A phenylalanine in a surface loop of the target, a Pseudomonadota RNA-binding protein (possibly a single domain of it), stood out at the binding site, where it met a helix, a loop and a strand of a 64-residue minibinder. No affinity measurements support what follows: structures and outcomes alike were predictions.

Target sequence: MSADPARLANRSIKESSIKALSIVRPSGSRIAAGEKILEVRRWPAGLAPSEDLLIVENGRFLHAEGDEDADGIAVAIVRVKAVRPFVHADVQAACASYFEEGWLAWELSDVRPLDGAMPVRAARGIYEVDFAWDV

Starting binder sequence: QITLDEFWEYAGDFVLIDDDDLKIDLYKEDIEVDGEPKVLIIVVMTDDDGNTTTHTRIVPPLNQ

The two are predicted to dock like this:
């Protein structure tokens, strides 16, 4: 039996750290579907437009410092091409049911949906996860 | 106070703007509109300074 890990996988697998953002359902699935083209937060993403961002969808809010949710699901990989003020005209593109002044719209691009079968922990802010995908 | 799963049963098309730095509390209240029973869904967002913002929607009861 060969010790070559690539042979055992019968394909090329890249394991790498990727930055991730958790979002409560159904917003992550709407990003994956191309329906939600703006993410809305009170803080800037801090990502270059060429950086991949993993979207992790989970089922509860993570307000306390250190909160995590082991039941997150990776739903898409995106990029954030721009961050700008969230304005009332953006409500539909953000798939939001209301508007609040003073938030930021993150313009999403290069949306690559995932199968939704890959569990990934959800955590606060932008965090790093080890994520394996086909190259 | 209701859970996020319970919220979605009443108002599944009501999409929240989520932010880690806000405490988000979800409530429902049985009300009457023009003599018909309805449910008031309430979203309360509280920042670190204690300032609150509230969003509401009136929805049908689950049994009707």
């Amino acid at each position: 039996m060969s010790a070559d890990p690539a042979r055992l996988a019968n394909r090329s697998i890249k394991e790498s750290s990727i930055k991730a953002l958790s979002i409560v359902r159904p917003s992550g699935s709407r990003i994956a579907a191309g329906e939600k083209i703006l993410e809305v937060r009170r803080w800037p993403a801090g990502l270059a437009p060429s950086e991949d961002l993993l979207i992790v969808e989970n089922g509860r809010f993570l307000h306390a410092e250190g909160d995590e949710d082991a039941d997150g699901i990776a739903v898409a990989i995106v990029r954030v091409k721009a961050v700008r003020p969230f304005v009332h005209a953006d409500v539909q593109a953000a798939c939001a049911s209301y508007f609040e002044e003073g938030w930021l719209a993150w313009e999403l691009s290069d949306v690559r949906p995932l199968d939704g079968a890959m569990p990934v922990r959800a955590a606060r802010g932008i965090y790093e996860v080890d994520f394996a995908w086909d190259v | 106070q209701i859970t996020l799963d319970e919220f979605w049963e009443y108002a599944g098309d009501f999409v929240l703007i989520d932010d880690d730095d806000l405490k988000i509390d979800l409530y429902k209240e049985d009300i009457e509109v023009d003599g018909e029973p309805k449910v008031l869904i309430i979203v309360v967002m509280t920042d670190d300074d204690g300032n609150t913002t509230t969003h509401t929607r009136i929805v049908p009861p689950l049994n009707q």

That residue was Phe61. The binder's long loop, spanning residues 13 to 22, also ran past target Tyr98, Trp103 and several arginines. Each variant was compared with its parent, the best design at that point, which was initially the starting binder.

As a variant of the parent, Leu16Ala was predicted to bind the target equally well. Leu16, in the binder's long loop, had packed against target Phe61, whereas the short alanine made no consistent contact. Other binder residues also covered this ring, which may have made the leucine dispensable. The parent was retained.

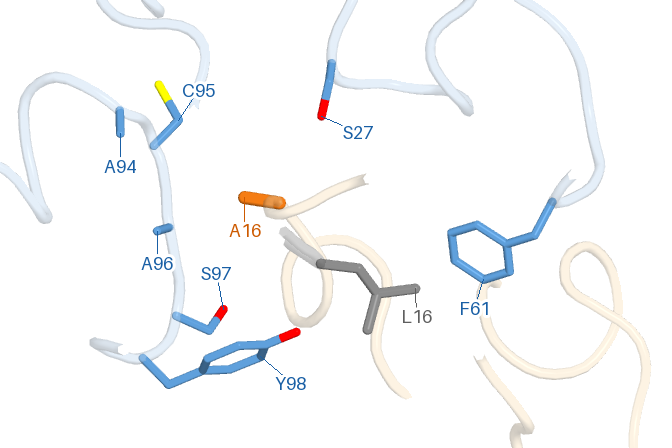
Leu16Ala is shown near target Phe61, Ser97 and Tyr98, with the old side chain gray, the new one orange and target residues blue. The close-ups each come from a single predicted structure, whose polar contacts are dashed; only those that persist from model to model count as bonds in the text.

Asp18Leu was modeled next and appeared to leave binding unaffected. Like the aspartate, the leucine at this loop position lay against target Val24 and Phe61 and hydrogen-bonded to Arg41 through its own backbone. None of these interactions required a carboxylate, which probably explained the tolerance. Asp18 stayed.

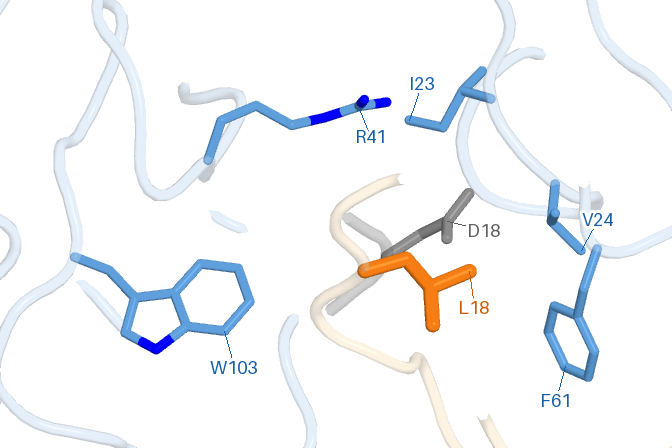
Asp18Leu is shown with target Val24, Arg41 and Phe61.

Under Arg57Asn, predicted affinity held steady. Arg57, on the binder's third strand, had only grazed target Ser97, and the shorter, neutral asparagine had no regular partner. Little was evidently at stake at this edge of the interface, and the parent was unchanged.

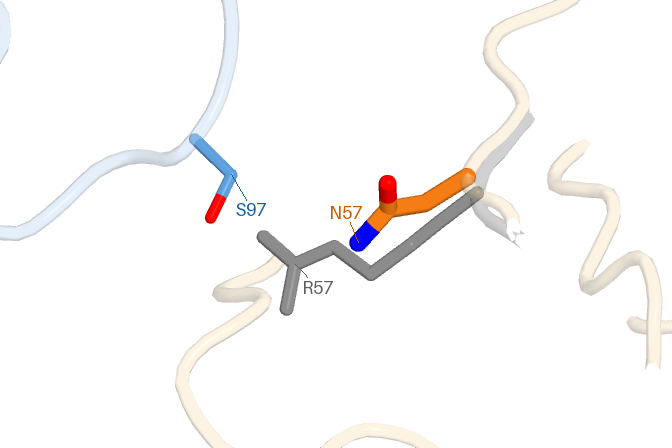
Arg57Asn is shown beside target Ser97.

The Met45Leu variant was evaluated, and its predicted effect was inconsequential. Methionine on the binder's second strand had rested on target Tyr98; leucine did so too and also reached Glu100. One medium-sized nonpolar side chain apparently served as well as the other, and Met45 was kept.

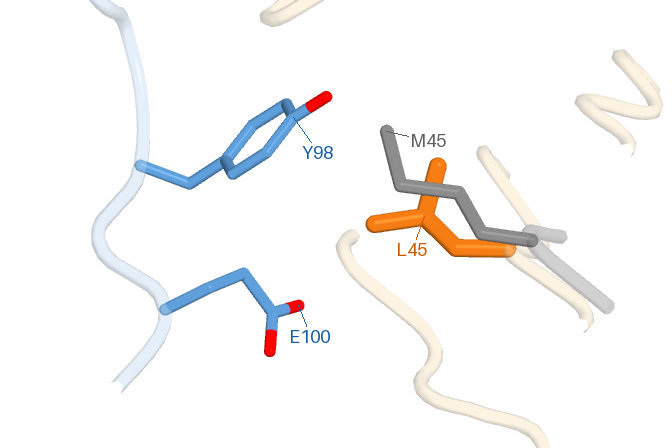
Met45Leu is shown with target Tyr98 and Glu100.

For Asp5Glu, computed binding moved in neither direction. Asp5, in the binder's first helix, had formed a salt bridge with target Arg25, while the longer glutamate kept the charge but found no stable contact. The ion pair seemed to contribute little, as is common where water competes for charged groups. The substitution was not adopted.

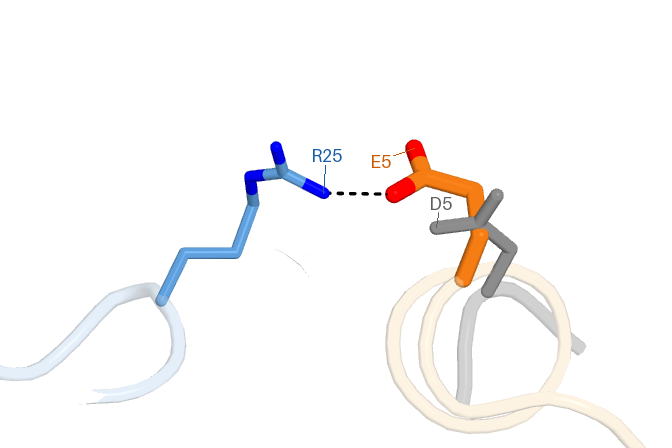
Asp5Glu is shown beside target Arg25.

Relative to the parent, Ile24Thr was an equally effective binder in the prediction. Both side chains, on the binder's first strand, packed against target Phe61, although binder Ile17 lost contact with target Phe86 in the variant. Threonine's branched shape may have partly replaced that of isoleucine in this background. Ile24 remained.

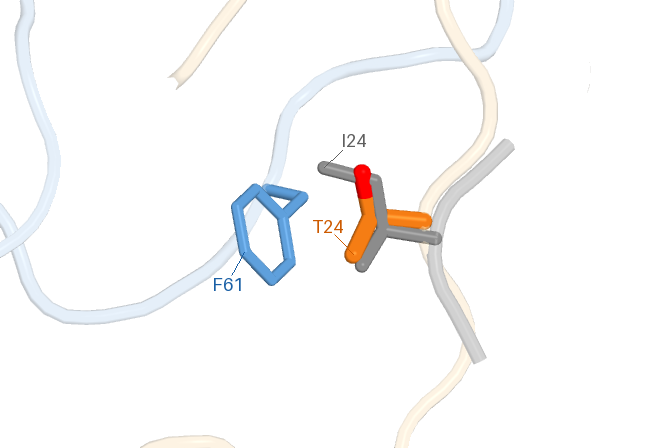
Ile24Thr is shown against target Phe61.

When Asp21Ser was modeled, it appeared to enhance binding. The loop aspartate had formed a salt bridge with target Arg124, whereas serine hydrogen-bonded to target Arg42. Elsewhere, binder Asp18 gained packing on target Ile23 and Met45 on Glu100, while Ile17 lost Phe86 and His55 ceased to pack on Glu100. A small, neutral hydroxyl may have eased charge crowding in a run of consecutive aspartates and let the loop settle differently. This variant became the parent.

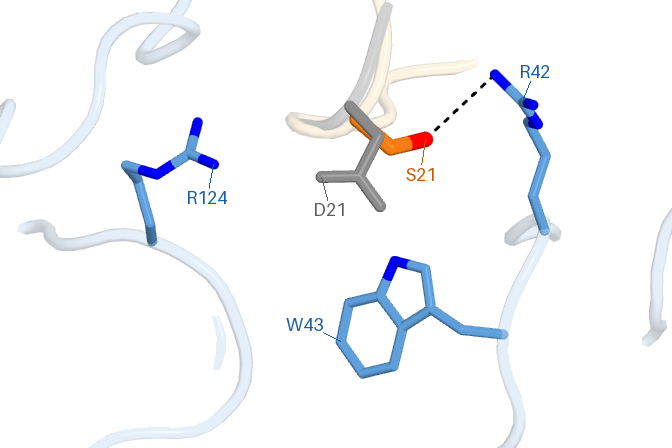
Asp21Ser is shown with target Arg42, Trp43 and Arg124.

Under Ile24Thr, now introduced into the Ser21 parent, predicted affinity went down. Threonine again touched target Phe61, but binder Asp19 no longer packed against target Trp103. The smaller, more polar side chain may have supported this version of the loop less well. A substitution tolerated in one background thus carried a cost in another, and it was discarded.

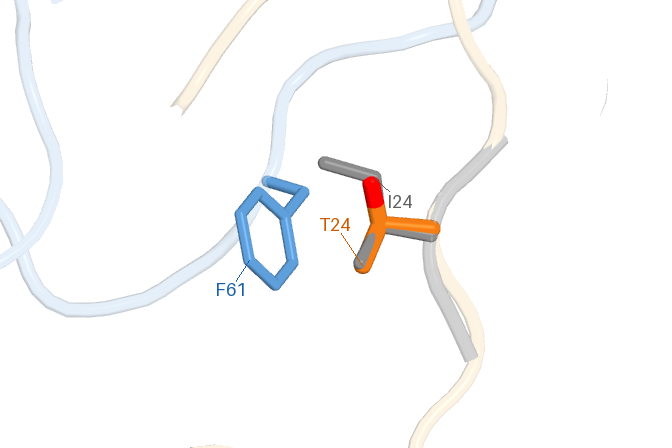
Ile24Thr is shown with target Phe61 in the Ser21 background.

Evaluation of Lys23Glu returned a detrimental prediction. Lysine and glutamate, on the binder's first strand, both lay against target His63, and the hydrogen bond to target Trp43 passed from binder Asp19 to Asp20. Reversing a positive charge beside an already acidic loop plausibly disturbed that loop. Lys23 was retained.

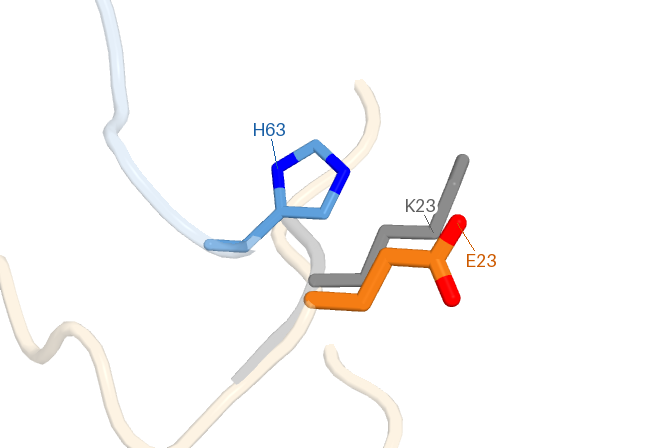
Lys23Glu is shown beside target His63.

For Leu22Met + Arg57Ile, the computed direction of binding was downward. Methionine preserved the loop leucine's packing on target Arg42 and Trp103 and its backbone hydrogen bond to His63, and isoleucine, like arginine, merely brushed target Ser97. The losses lay elsewhere: backbone hydrogen bonds from binder Val15 to target Ser97 and from Ile17 to Tyr98, and the packing of Asp18 on Ile23. The loop seemed to have loosened, but neither substitution could be singled out, and both were dropped.

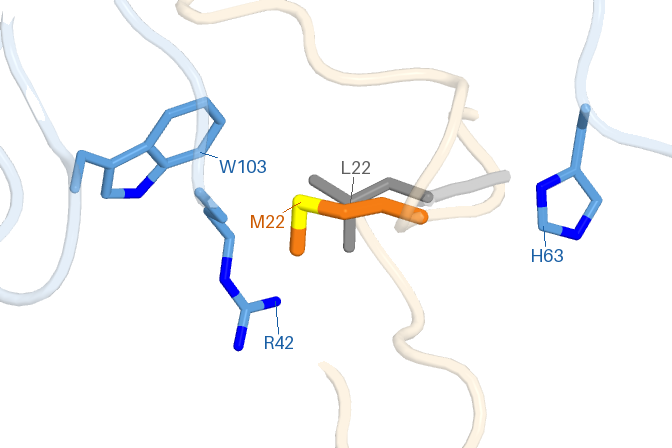
Leu22Met, one of the paired substitutions, is shown with target Arg42, His63 and Trp103.

As a variant of the parent, Ile24Gln + Asp48Asn was predicted to be a weaker binder. Glutamine still lay against target Phe61, while asparagine gave up the marginal contact that Asp48, in a binder loop, had made with target His63. A polar residue beside the phenyl ring was a plausible cause, consistent with threonine in this parent, but the effects were not separated. Neither was carried forward.

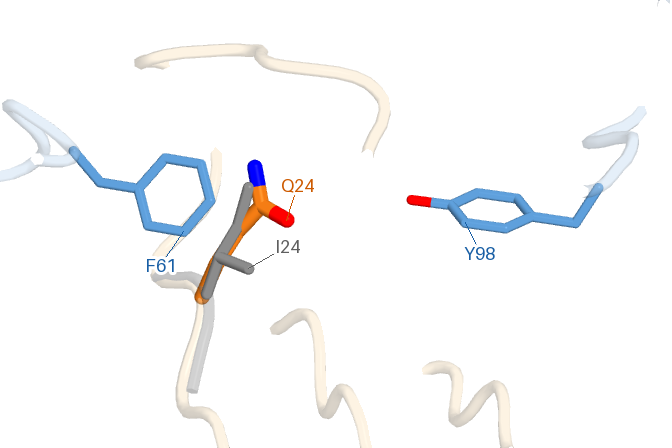
Ile24Gln, one member of the pair, is shown with target Phe61 and Tyr98.

Modeling of Lys23His indicated severely impaired binding. Histidine kept the packing on target His63 and added a hydrogen bond to it, but binder Leu22 lost its backbone hydrogen bond to the same residue. Like glutamate, the largely neutral histidine removed lysine's long, positively charged side chain, which may have mattered more than any new bond. The parent stood.

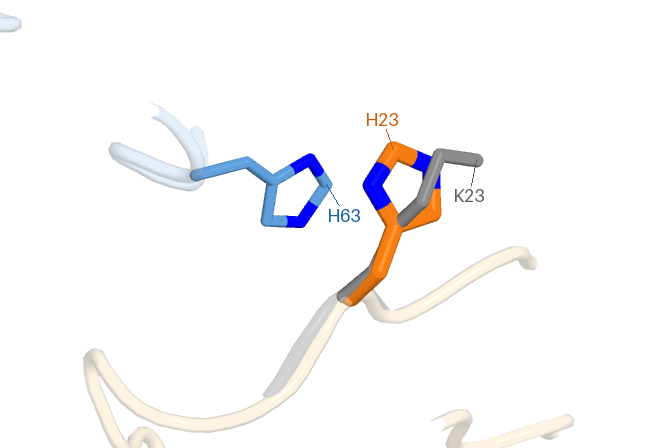
Lys23His is shown beside target His63.

Under Met45Asp, expected affinity fell. In this parent the methionine had packed against target Tyr98, Glu100 and Trp103; aspartate lost that packing and placed a negative charge near Glu100. Binder Asp18 also lost contacts with target Ile23 and Val24, although Ile17 regained Phe86 and Thr53 hydrogen-bonded to Glu100. Given the tolerance of leucine, lost nonpolar surface and charge repulsion were likely causes. Met45 was kept.

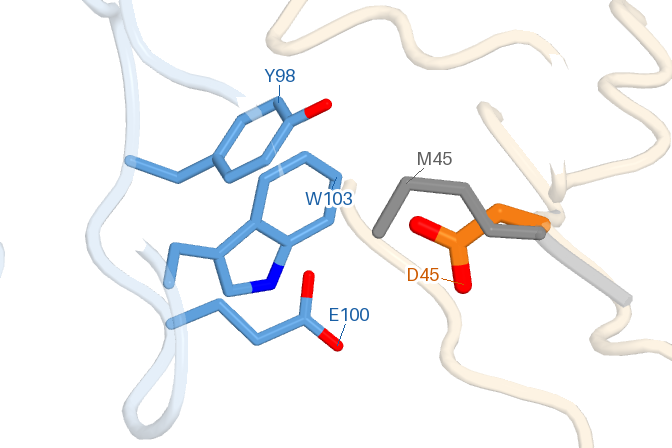
Met45Asp is shown with target Tyr98, Glu100 and Trp103.

The Trp8Asn variant was evaluated and predicted to be beneficial. Tryptophan, in the binder's first helix, had packed on target Arg25 and Pro26 and hydrogen-bonded to the Arg25 backbone; asparagine kept only the hydrogen bond. Binder Leu16 gained contact with target Tyr98, while Val15, Asp18 and Met45 lost packing on Ala96, Ile23 and Tyr98, respectively. The contacts did not readily explain the gain, though a compact amide may have been easier to accommodate than an indole. Asn8 joined Ser21 in the new parent.

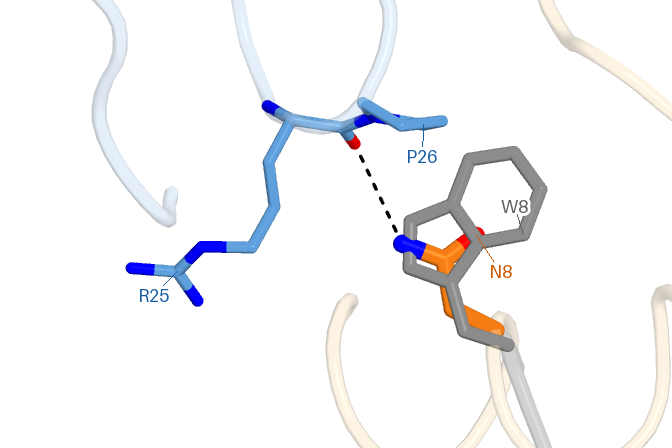
Trp8Asn is shown with target Arg25 and Pro26.

For Val15Asn + Leu26Val, predicted binding moved upward. Asparagine in the long loop retained valine's packing on target Cys95 and its backbone hydrogen bonds to Ser97, and added a hydrogen bond to target Arg30, which valine's side chain could not make. On the first strand, Val26 lay against target Phe61 as leucine had, and binder Leu4 gained contact with that ring. Either change could have helped, and both were carried into the parent.

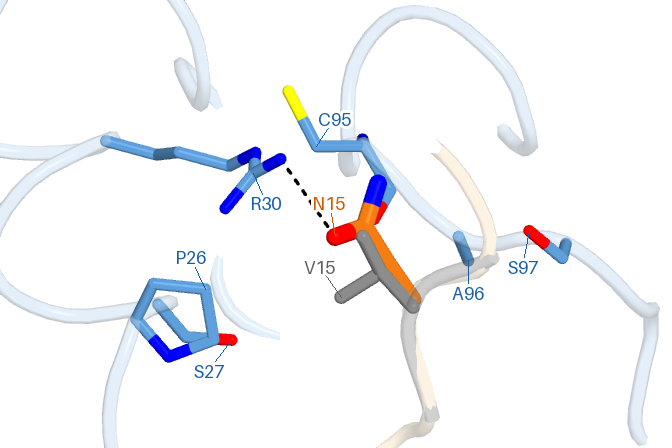
Val15Asn, one of the paired substitutions, is shown with target Arg30, Cys95 and Ser97.

Compared with this parent, Ile17Phe was a weaker binder in the model. Both loop residues contacted target Val40, Phe86, Ala96, Tyr98 and Trp103 and kept a backbone hydrogen bond to Tyr98. However, binder Leu16 lost target Phe61 and Tyr98, and Ser21 lost its bond to Arg42, despite new packing of Asn15 on Ala96 and Asp18 on Ile23. The larger ring probably fitted this hydrophobic pocket only by displacing the loop. Ile17 stayed.

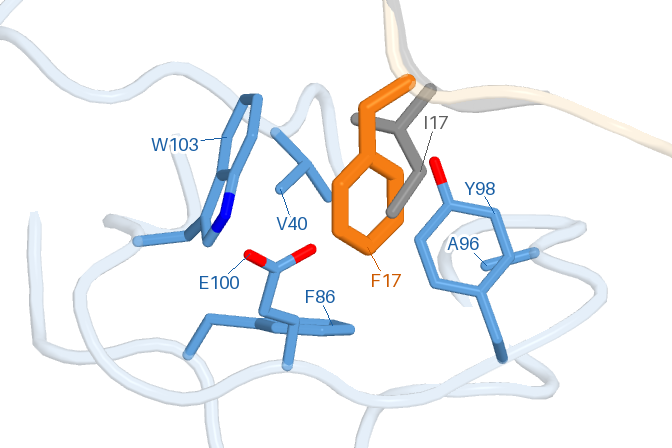
Ile17Phe is shown among target Val40, Phe86, Ala96, Tyr98 and Trp103.

Lys23Glu was modeled in the updated parent and appeared to impair binding. Packing on target His63 persisted, but binder Asp18 lost its hydrogen bonds to target Val24 and Arg41. As before, the disturbance fell on the acidic loop, supporting the inference that lysine helped to stabilize it. The substitution was rejected.

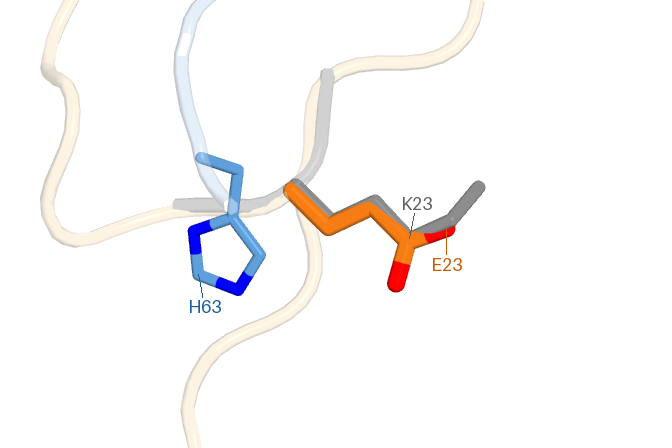
Lys23Glu is shown with target His63 in the updated background.

Under Thr53Ser, computed affinity held steady. Threonine on the binder's third strand had scarcely reached target Glu100, whereas serine hydrogen-bonded to it. Binder His55 gained packing on Glu100 and Met45 lost it, so these peripheral changes may have canceled out. The parent was retained.

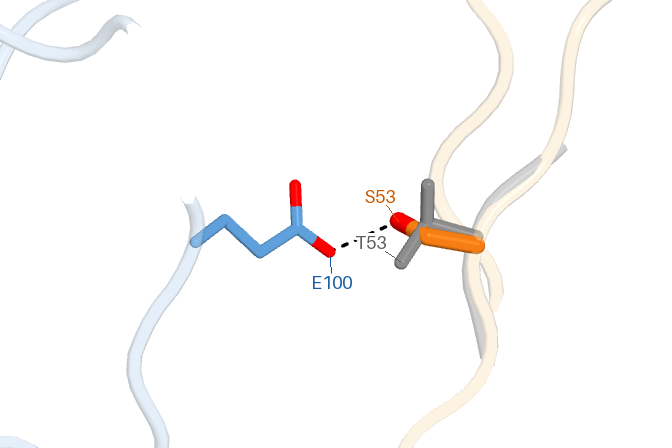
Thr53Ser is shown beside target Glu100.

The best design overall combined Trp8Asn + Val15Asn + Asp21Ser + Leu26Val. It was predicted to bind far better than the starting binder, and its interface was modeled with confidence.

Final binder sequence: QITLDEFNEYAGDFNLIDDDSLKIDVYKEDIEVDGEPKVLIIVVMTDDDGNTTTHTRIVPPLNQ

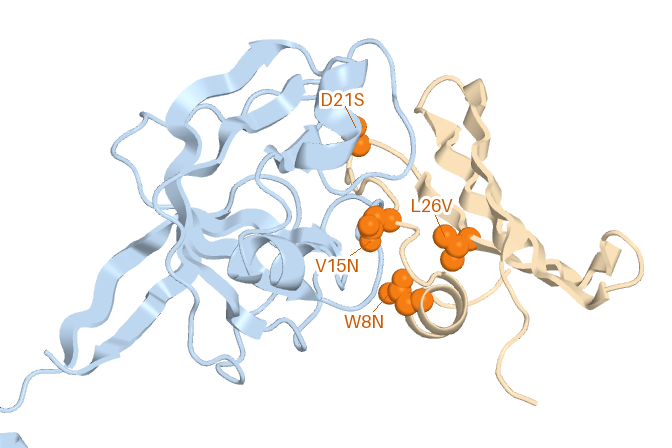
The final complex is shown with the target pale blue, the binder pale orange and the side chains that differ from the start as orange spheres.

Taken together, the predictions favored a well-seated binder loop, with backbone hydrogen bonds to target Ser97, Tyr98 and Arg41 and with isoleucine, rather than the bulkier phenylalanine, at position 17 in the pocket lined by Val40, Phe86 and Trp103. They also favored nonpolar cover for target Phe61, supplied by binder Leu4, Leu16, Ile24 and Val26, although Leu16 was dispensable in the starting design. Binder position 45 suited methionine or leucine, and position 23, beside target His63, preferred lysine to both alternatives tried.

Near the target's arginines, the predictions favored small, neutral hydrogen-bonding side chains: binder Ser21 for Arg42, Asn8 for the Arg25 backbone and possibly Asn15, tested only together with Val26, for Arg30. Single substitutions at binder positions 5, 18, 53 and 57 made little difference. The changes to avoid were an acid at position 45 near target Glu100, replacement of Lys23, extra bulk at position 17 and, once Ser21 was present, a polar residue at position 24.